Side-chain edits in a minibinder against a Bradyrhizobium CBS domain-containing protein

The target is a CBS domain-containing protein from Bradyrhizobium.

Target sequence: MKSWRKAIVGTDATVSEAIAAIESGSIQVALVLDASSRLVGIVTDGDIRRGLLRGMQLSGLATEVMNRSAVSAPATLSREERLHLMRQKSIKQLPLLDGNGQLIGVETFDELIEAPHYPNPVLIMAGGLGERLGALTRERPKPMLNVGGRPLLETIIRNVVQQGFRNIFISVNYRAEMIVEHFGDGSAVGAAIQYVHEAERLGTAGALGLLPQRPELPVVVTNGDILTTINYGALLDFHNGTAAQATMAVREHKVHVPYGVVTASDGYLETIREKPTESWYVSAGIYVVGPTVFDHVERGVRIDMPSVLERVVANKGRVAVYPIREYWLDIGRMEDFEQAHAEFNEVFP

Starting binder sequence: GRPVRVERSASGALLLVLPADERAGFDFVFELEDHDPEDDDPADIRRALRNLYYVDRDGEQTPVTRPILIEALVEALAAELRAERARR

Folding the sequences together gives this model.
């Protein structure tokens, strides 16, 4: 996934090496970095052509044909701001720099206009202890347990980003430093990540009260321990097509009873259902929360999402129900963790 | 600089080898069909060109696929062929 890294050359690179970098990278330019990974310039195929037509040798330095005034931006620029800048400057590649001028990513115009994108924030609840997982969570938070060769939380974030979301809030508590160190500002996974530090465990909805600004758009909310292939964009589109203040994703839970199930009244038999399968819709731990739902959440107060949604209904609001059939596994016990390992490569290629 | 080498592939195709960078070890190889190796006209070279790739130190061949780079490398080959003819 890091094809722009294949486009990097050093300041001692030749024109031939720049050609190779352009051909091996997917971004149509070579990126010239100094020894400290600071961006010094970019080289396009046009820059190479102009240099060669002027008589430059293929063994000549790429720094002699590069554009030293390449437009760059901080990784925190919004999609709309990035598109505006790229259109205004007529550029198709936008290097993303950190505060030290070091290259941390590259945005391309084609990827920006072709990918689905949602300005909506996503809140991921990663503050739980995972006590039912025993020794596996003694030294690390549950979302940081490896499944399929990477942390569970990383799989969740990459899926959300792949589906067109960029603005991610992660609620952290237990071993927060491990999460923050791993993901940083999110640029390595294509996101803009902000952290919500819970001083206490605030339940599955309390972190909503800790967001730095009241959202103006619906927020996608997910527990950080759910491995799923749900289409978050479809969930959001469904929500936006309703008059509801929130939407709850639900899944079918089936229980087979291998015996006759008896109904009795006043001590007498009414019915026997032989070996029935019962089913119920249960919460999938995934929601869309409209801006008015935040009226029901207080800063620093413990509350779970079902309680918030019940308050919406009690206050004459509506909560839509969105059934899902996609792969869904709540990593709550050792059996679930083992199942996730067994299924990962088939579900997440 | 090293001169353009004229070689033949195993199938008999004309190969013009442009040495690119002694430090990096890259050679650019122009595979041509129905072309006179003495013809240094970029248009004739481009018309005859069937494949353009570079060969690294390990012998690994990587195609050059971008049209602007292909055109630039054809011009570079033509310029070197003209320079070599002028030295004779």
């Amino acid at each position: 996934m890091k094809s722009w890294r294949k486009a990097i050359v050093g300041t001692d690179a030749t024109v031939s090496e720049a050609i190779a970098a352009i051909e091996s990278g997917s971004i149509q330019v070579a990126l010239v970095l100094d020894a400290s990974s600071r961006l010094v310039g970019i080289v396009t195929d046009g820059d190479i052509r102009r240099g060669l037509l002027r008589g430059m040798q293929l063994s000549g330095l790429a720094t002699e044909v590069m554009n030293r005034s390449a437009v760059s931006a901080p990784a925190t620029l919004s999609r709309e701001e990035r598109l505006h800048l790229m259109r205004q400057k007529s550029i198709k590649q936008l290097p993303l720099l950190d505060g030290n001028g070091q290259l941390i990513g590259v945005e391309t115009f084609d990827e920006l206009i072709e990918a689905p994108h949602y300005p909506n924030p996503v809140l991921i609840m990663a503050g739980g202890l995972g006590e039912r997982l025993g020794a596996l969570t003694r030294e690390r938070p549950k979302p940081m347990l490896n499944v399929g060769g990477r942390p569970l939380l990383e799989t969740i974030i990459r899926n959300v980003v792949q589906q067109g979301f960029r603005n991610i809030f992660i609620s952290v508590n237990y071993r927060a430093e491990m999460i923050v160190e791993h993901f940083g500002d999110g640029s390595a996974v294509g996101a803009a990540i902000q952290y919500v530090h819970e001083a206490e465990r605030l339940g599955t909805a309390g972190a909503l009260g800790l967001l730095p600004q009241r959202p103006e758009l619906p927020v996608v909310v997910t527990n950080g321990d759910i491995l799923t292939t749900i289409n978050y964009g479809a969930l959001l589109d469904f929500h936006n097509g309703t008059a509801a203040q929130a939407t709850m994703a639900v899944r079918e839970h089936k229980v087979h009873v291998p015996y006759g199930v008896v109904t009795a009244s006043d001590g007498y038999l009414e019915t026997i259902r032989e070996k029935p399968t019962e089913s119920w819709y249960v919460s999938a731990g995934i929601y869309v929360v409209g801006p008015t739902v935040f009226d029901h959440v207080e800063r620093g107060v413990r509350i779970d999402m079902p309680s918030v949604l019940e308050r919406v209904v009690a206050n004459k609001g509506r909560v839509a129900v969105y059934p899902i059939r996609e792969y869904w596994l709540d990593i709550g016990r050792m059996e679930d963790f083992e199942q996730a390992h067994a299924e990962f490569n088939e579900v997440f290629p | 600089g090293r001169p353009v080498r004229v070689e033949r592939s195993a199938s008999g195709a004309l190969l013009l080898v442009l040495p690119a960078d002694e430090r990096a070890g890259f050679d650019f190889v122009f595979e041509l069909e129905d072309h006179d190796p003495e013809d240094d006209d970029p248009a004739d070279i481009r018309r005859a060109l069937r494949n353009l790739y570079y060969v690294d130190r390990d012998g690994e061949q990587t195609p050059v696929t971008r049209p602007i780079l292909i055109e630039a490398l054809v011009e570079a080959l033509a310029a070197e062929l003209r320079a070599e003819r002028a030295r004779r």

The structures and binding effects described here may be plausible, but all are computed predictions and none is measured.

Trial 1 applies L18F/L69R to the starting design, and the prediction classes it as strongly affinity-reducing. Before the edits, binder Leu18 on the second strand rests against target Leu58, while binder Leu69 on the second helix nestles among target Ile19, Ile22, Glu23, Asp45 and Ile48. The variant cannot be placed reliably on the target, so its contacts are unknown. Burying a charge among three isoleucines is a plausible problem, though the larger ring at binder position 18 may contribute. The starting design remains the running best.

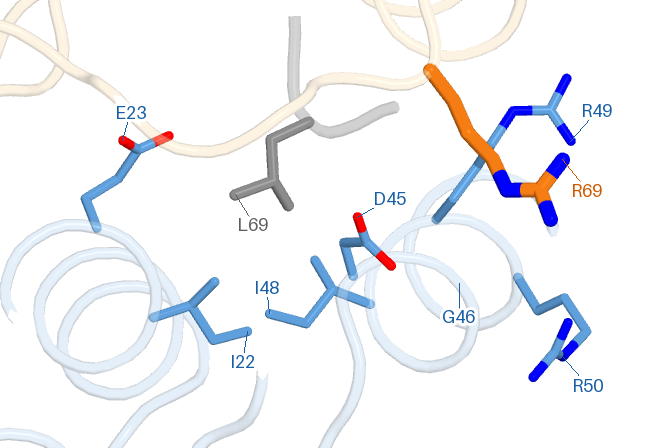
L69R laid onto the earlier pose near target Ile22, Glu23, Asp45 and Ile48, with the old side chain gray, the new one orange and target residues blue. Dashes in these pictures mark polar contacts in a single prediction; the text goes by what most predictions agree on, which may be fewer bonds.

Trial 2 is R23N/R66S, whose predicted effect is that binding gets neither stronger nor weaker. Both positions lie in binder loops. Arg23 hydrogen-bonds to the backbone of target Asp12 and forms a salt bridge with target Glu17, whereas Asn23 finds no lasting partner. Binder Ser66 keeps the arginine's backbone hydrogen bond to target Glu23 and replaces its salt bridge to target Asp45 with a hydrogen bond. Binder Tyr54 also gains a hydrogen bond to target Ser24. The new bonds may offset the losses, and neither edit is carried forward.

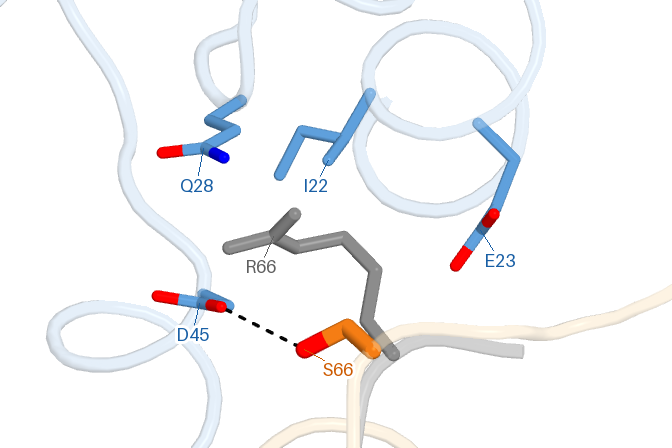
R66S beside target Ile22, Glu23, Gln28 and Asp45.

Under R66S/I68S, in trial 3, the predicted affinity moves downward. Binder Ile68, on the second helix, normally lies against target Asp45 and Arg49, and with both serines present no dependable pose emerges. Since Ser66 is tolerated in trial 2, suspicion falls on position 68, where a small polar residue would cover less of the target helix. That edit is not tested alone, however, and the pair is dropped.

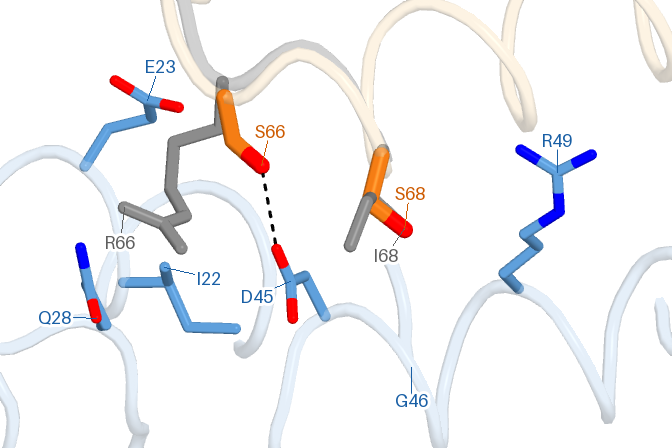
R66S/I68S with target Glu23, Gln28, Asp45 and Arg49.

Trial 4 is V6I, and if this edit were made, binding would be expected to improve. Position 6 sits on the binder's first strand, where neither valine nor isoleucine keeps contact with the target, so the contacts do not explain the gain. The extra carbon might help the binder's own packing. V6I becomes the running best, and a few contacts elsewhere differ in its model.

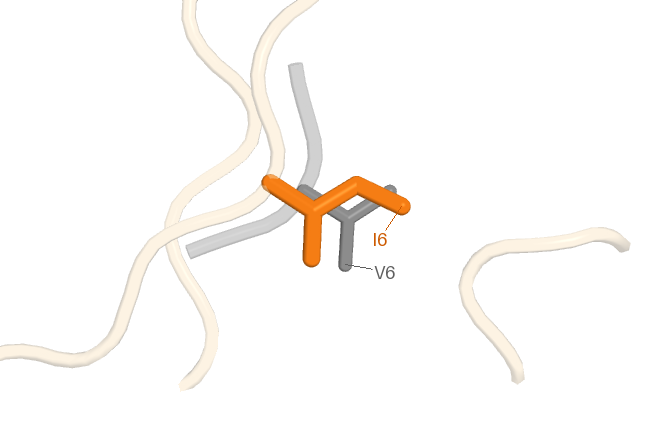
V6I in the binder, with no target residue near enough to be drawn.

Trial 5, T65L/L69M, is predicted to be strongly affinity-reducing. In the running best, binder loop residue Thr65 hydrogen-bonds to target Glu23 through both its backbone and its side chain, and binder Leu69 fits against target Ile19, Glu23, Asp45 and Ile48. The variant gives no trustworthy complex. Leucine lacks threonine's hydroxyl, and methionine trades a branched shape for a more flexible one, so either edit could be responsible. Both are discarded.

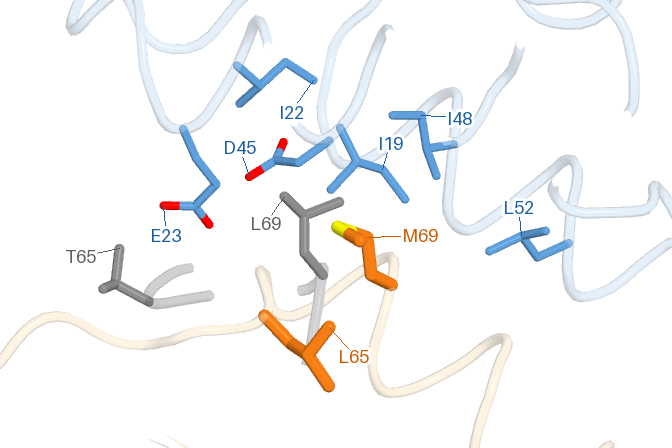
T65L/L69M laid onto the earlier pose, among target Ile19, Glu23, Asp45 and Ile48.

In trial 6, the expected effect of D21Y is that binding gets much weaker. Binder Asp21, on the second strand, hydrogen-bonds to target Thr14 and touches target Ser59, while tyrosine holds on to neither. The aspartate sits near the like charge of target Glu17, so removing it could look helpful. Apparently the fit of a short hydrogen-bonding side chain matters more than that repulsion, and Asp21 stays.

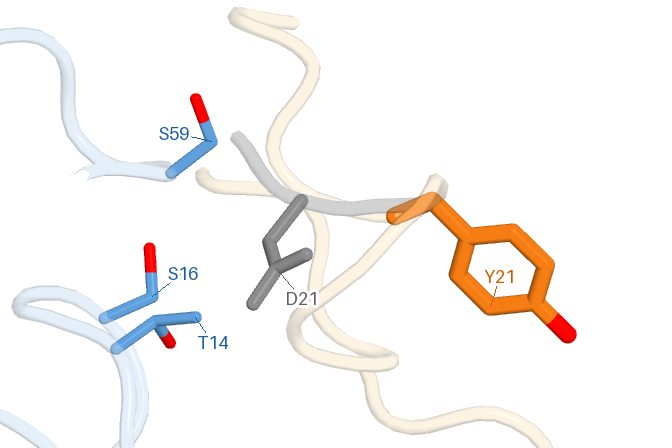
D21Y next to target Thr14, Ser16 and Ser59.

Under R66L, in trial 7, the computed affinity falls sharply. Binder Leu66 retains the backbone hydrogen bond to target Glu23 but gives up the salt bridge to target Asp45 and the contact with target Gln28. Farther away, binder Ala20 and Asp21 lose their packing against target Leu58 and Thr14, respectively. Set beside the serine of trial 2, this suggests that target Asp45 needs a polar partner, though not necessarily a charged one. The running best keeps its arginine.

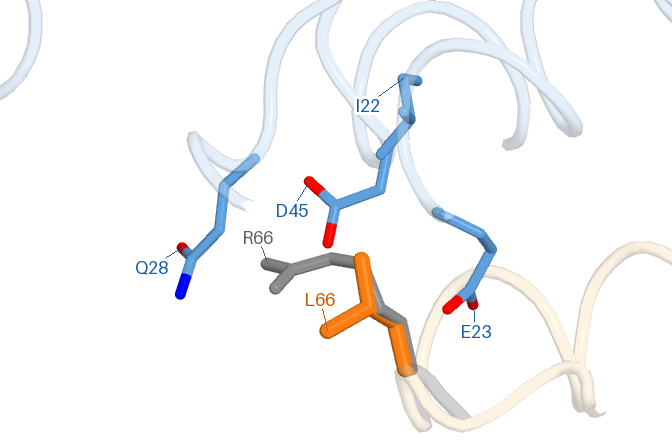
R66L with target Ile22, Glu23, Gln28 and Asp45.

Trial 8 is A20T/R23E, and if these edits were made, binding is predicted to be severely compromised. In the running best, binder Ala20 on the second strand touches target Leu58 and shares a backbone hydrogen bond with target Ser59, while binder Arg23 now makes its salt bridge with target Asp12. The variant has no reliable placement. A branched threonine might crowd the closely approaching backbones, and glutamate might be repelled by target Asp12 and Glu17. The two effects cannot be separated, and neither edit is kept.

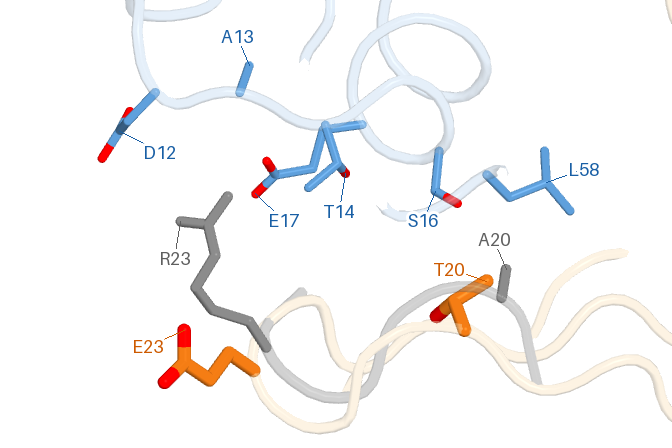
A20T/R23E laid onto the earlier pose near target Asp12, Thr14, Glu17 and Leu58.

Trial 9 is R23N/R66Y, and its computed classification is strongly affinity-reducing. Binder Asn23 again loses the arginine's contacts. Binder Tyr66 lies against target Ile22, Glu23 and Gln28 and preserves the backbone hydrogen bond, but makes no bond to target Asp45. Packing by binder Ala20, Asp21 and Ala24 also suffers. Because R23N is tolerated alongside Ser66, albeit before V6I, the tyrosine is the likelier cause: its added packing seems a poor substitute for the polar link. The pair is set aside.

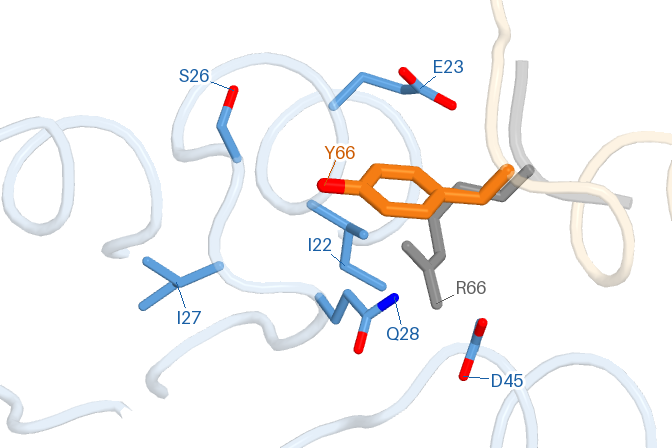
R66Y among target Ile22, Glu23, Gln28 and Asp45.

In trial 10, the modelled effect of Y54F/V64I is that binding stays about as strong. On the binder's fourth strand, Phe54 covers target Ala20 as tyrosine does, which suggests the hydroxyl is dispensable. In the following loop, binder Ile64 settles against target Glu23, which valine only grazes. Elsewhere, binder Arg66 and Ala76 gain packing while binder Leu18, Ala20 and Ala72 lose some. The changes may simply cancel, and the running best is unchanged.

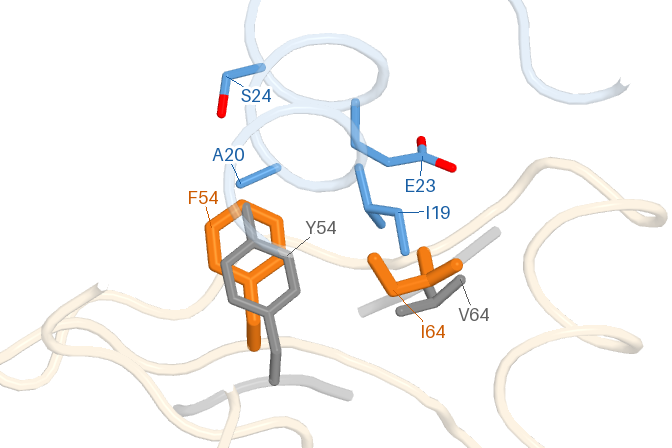
Y54F/V64I beside target Ile19, Ala20, Glu23 and Ser24.

Under R23N/V64R, in trial 11, the predicted affinity drops steeply. The edits remove the binder arginine that pairs with target Asp12 and put a long, charged side chain where binder Val64 just brushes target Glu23. One might anticipate a new salt bridge, but no credible pose is available to show one. Given trial 2, Arg64 is the more suspect edit, perhaps because it disturbs the loop carrying binder Thr65 and Arg66. Neither edit goes forward.

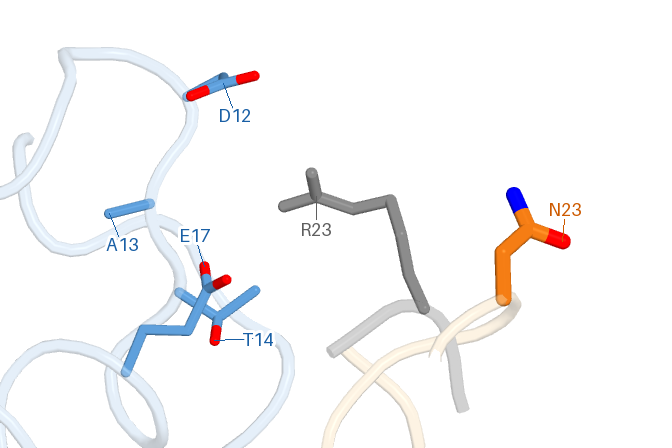
R23N laid onto the earlier pose near target Asp12, Ala13, Thr14 and Glu17.

Trial 12 is A76V/A79R, and with these edits made, binding would be expected to improve greatly. Both lie on the binder's second helix, where Ala76 hardly reaches target Leu58 and Ala79 has no stable contact. Val76 now presses against target Leu52, and Arg79 lies along target Gly55 while hydrogen-bonding to the backbone of target Leu52 and Met56. Binder Leu69 loses its contact with target Glu23. The gain plausibly comes from extending the interface, with valine adding hydrophobic surface and arginine reaching backbone carbonyls, though their shares are unknown. Both join V6I in the running best.

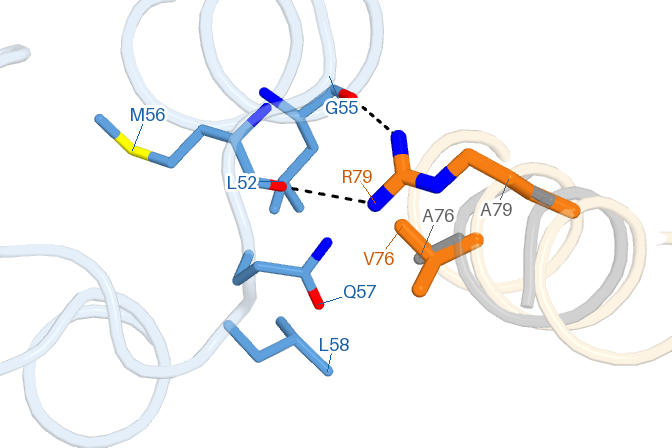
A76V/A79R with target Leu52, Gly55, Met56 and Leu58.

Trial 13, L69W, is classed by the prediction as strongly affinity-reducing. Binder Trp69 keeps leucine's contacts with target Ile19, Asp45 and Ile48 and adds target Ile22, while binder Ala72 picks up target Leu52 and Leu53. However, the backbone hydrogen bond from binder Arg66 to target Glu23 disappears. The bulky ring may push the neighboring loop out of position, a reminder that more contact need not mean a better fit. Leu69 is retained.

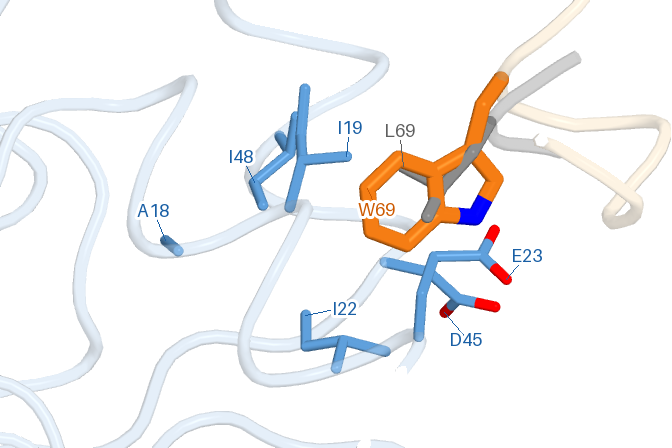
L69W among target Ile19, Ile22, Glu23, Asp45 and Ile48.

In trial 14, the predicted effect of F26I/Y54L is that binding gets stronger. On the binder's third strand, Phe26 touches target Ser16 and Ala20, whereas Ile26 touches target Ser16 and Glu17. Binder Leu54 still covers target Ala20, and binder Asp21 gains contact with target Ser16. The improvement comes even though binder Leu18 leaves target Leu58 and binder Arg23 loses its salt bridge to target Asp12. Smaller aliphatic side chains may seat the sheet better against this target helix, but neither edit can be credited alone. Both are kept.

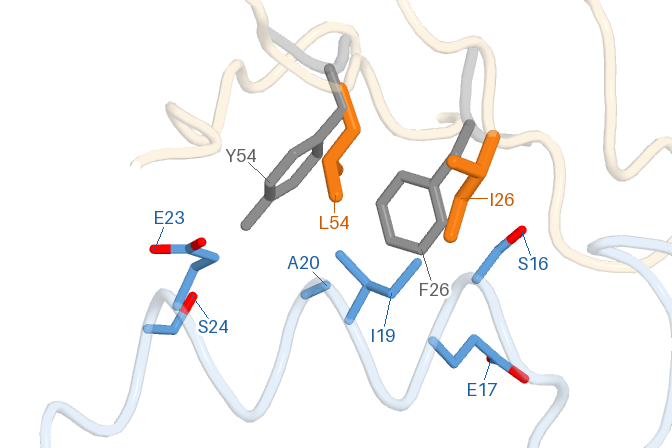
F26I/Y54L facing target Ser16, Glu17, Ala20 and Ser24.

The best design overall is V6I/F26I/Y54L/A76V/A79R, which is predicted to bind far better than the start and has a confidently modelled interface.

Final binder sequence: GRPVRIERSASGALLLVLPADERAGIDFVFELEDHDPEDDDPADIRRALRNLYLVDRDGEQTPVTRPILIEALVEVLARELRAERARR

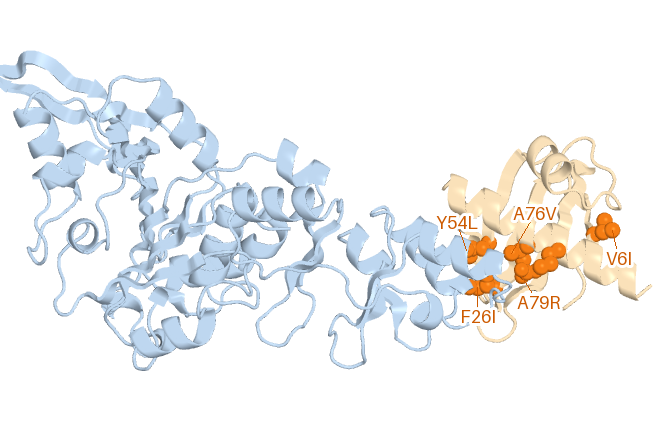
The whole final complex, with the target pale blue, the binder pale orange and side chains that differ from the start as orange spheres.

Against this target, the predictions favor moderately sized hydrophobic side chains at the center: binder Leu69 against target Ile19 and Ile48, and binder Ile68 against target Asp45 and Arg49. Binder Phe28 and Leu73 cover target Leu58, though neither is varied. The predictions also favor the aliphatic binder pair Ile26 and Leu54 over the target helix bearing Ser16 and Ala20, and binder Val76 with Arg79 around target Leu52 and Met56. Away from the interface, binder position 6 prefers isoleucine to valine.

The favored polar anchors are binder Asp21 for target Thr14, binder Thr65 and the backbone of position 66 for target Glu23, and a side chain at 66 that bonds to target Asp45. The salt bridge from binder Arg23 appears expendable. The predictions argue against large aromatics at binder positions 21, 66 and 69, and against leucine at 66. Less certainly, since the evidence comes from paired edits, they also discourage arginine at 64 or 69, serine at 68, and an acidic residue facing target Asp12.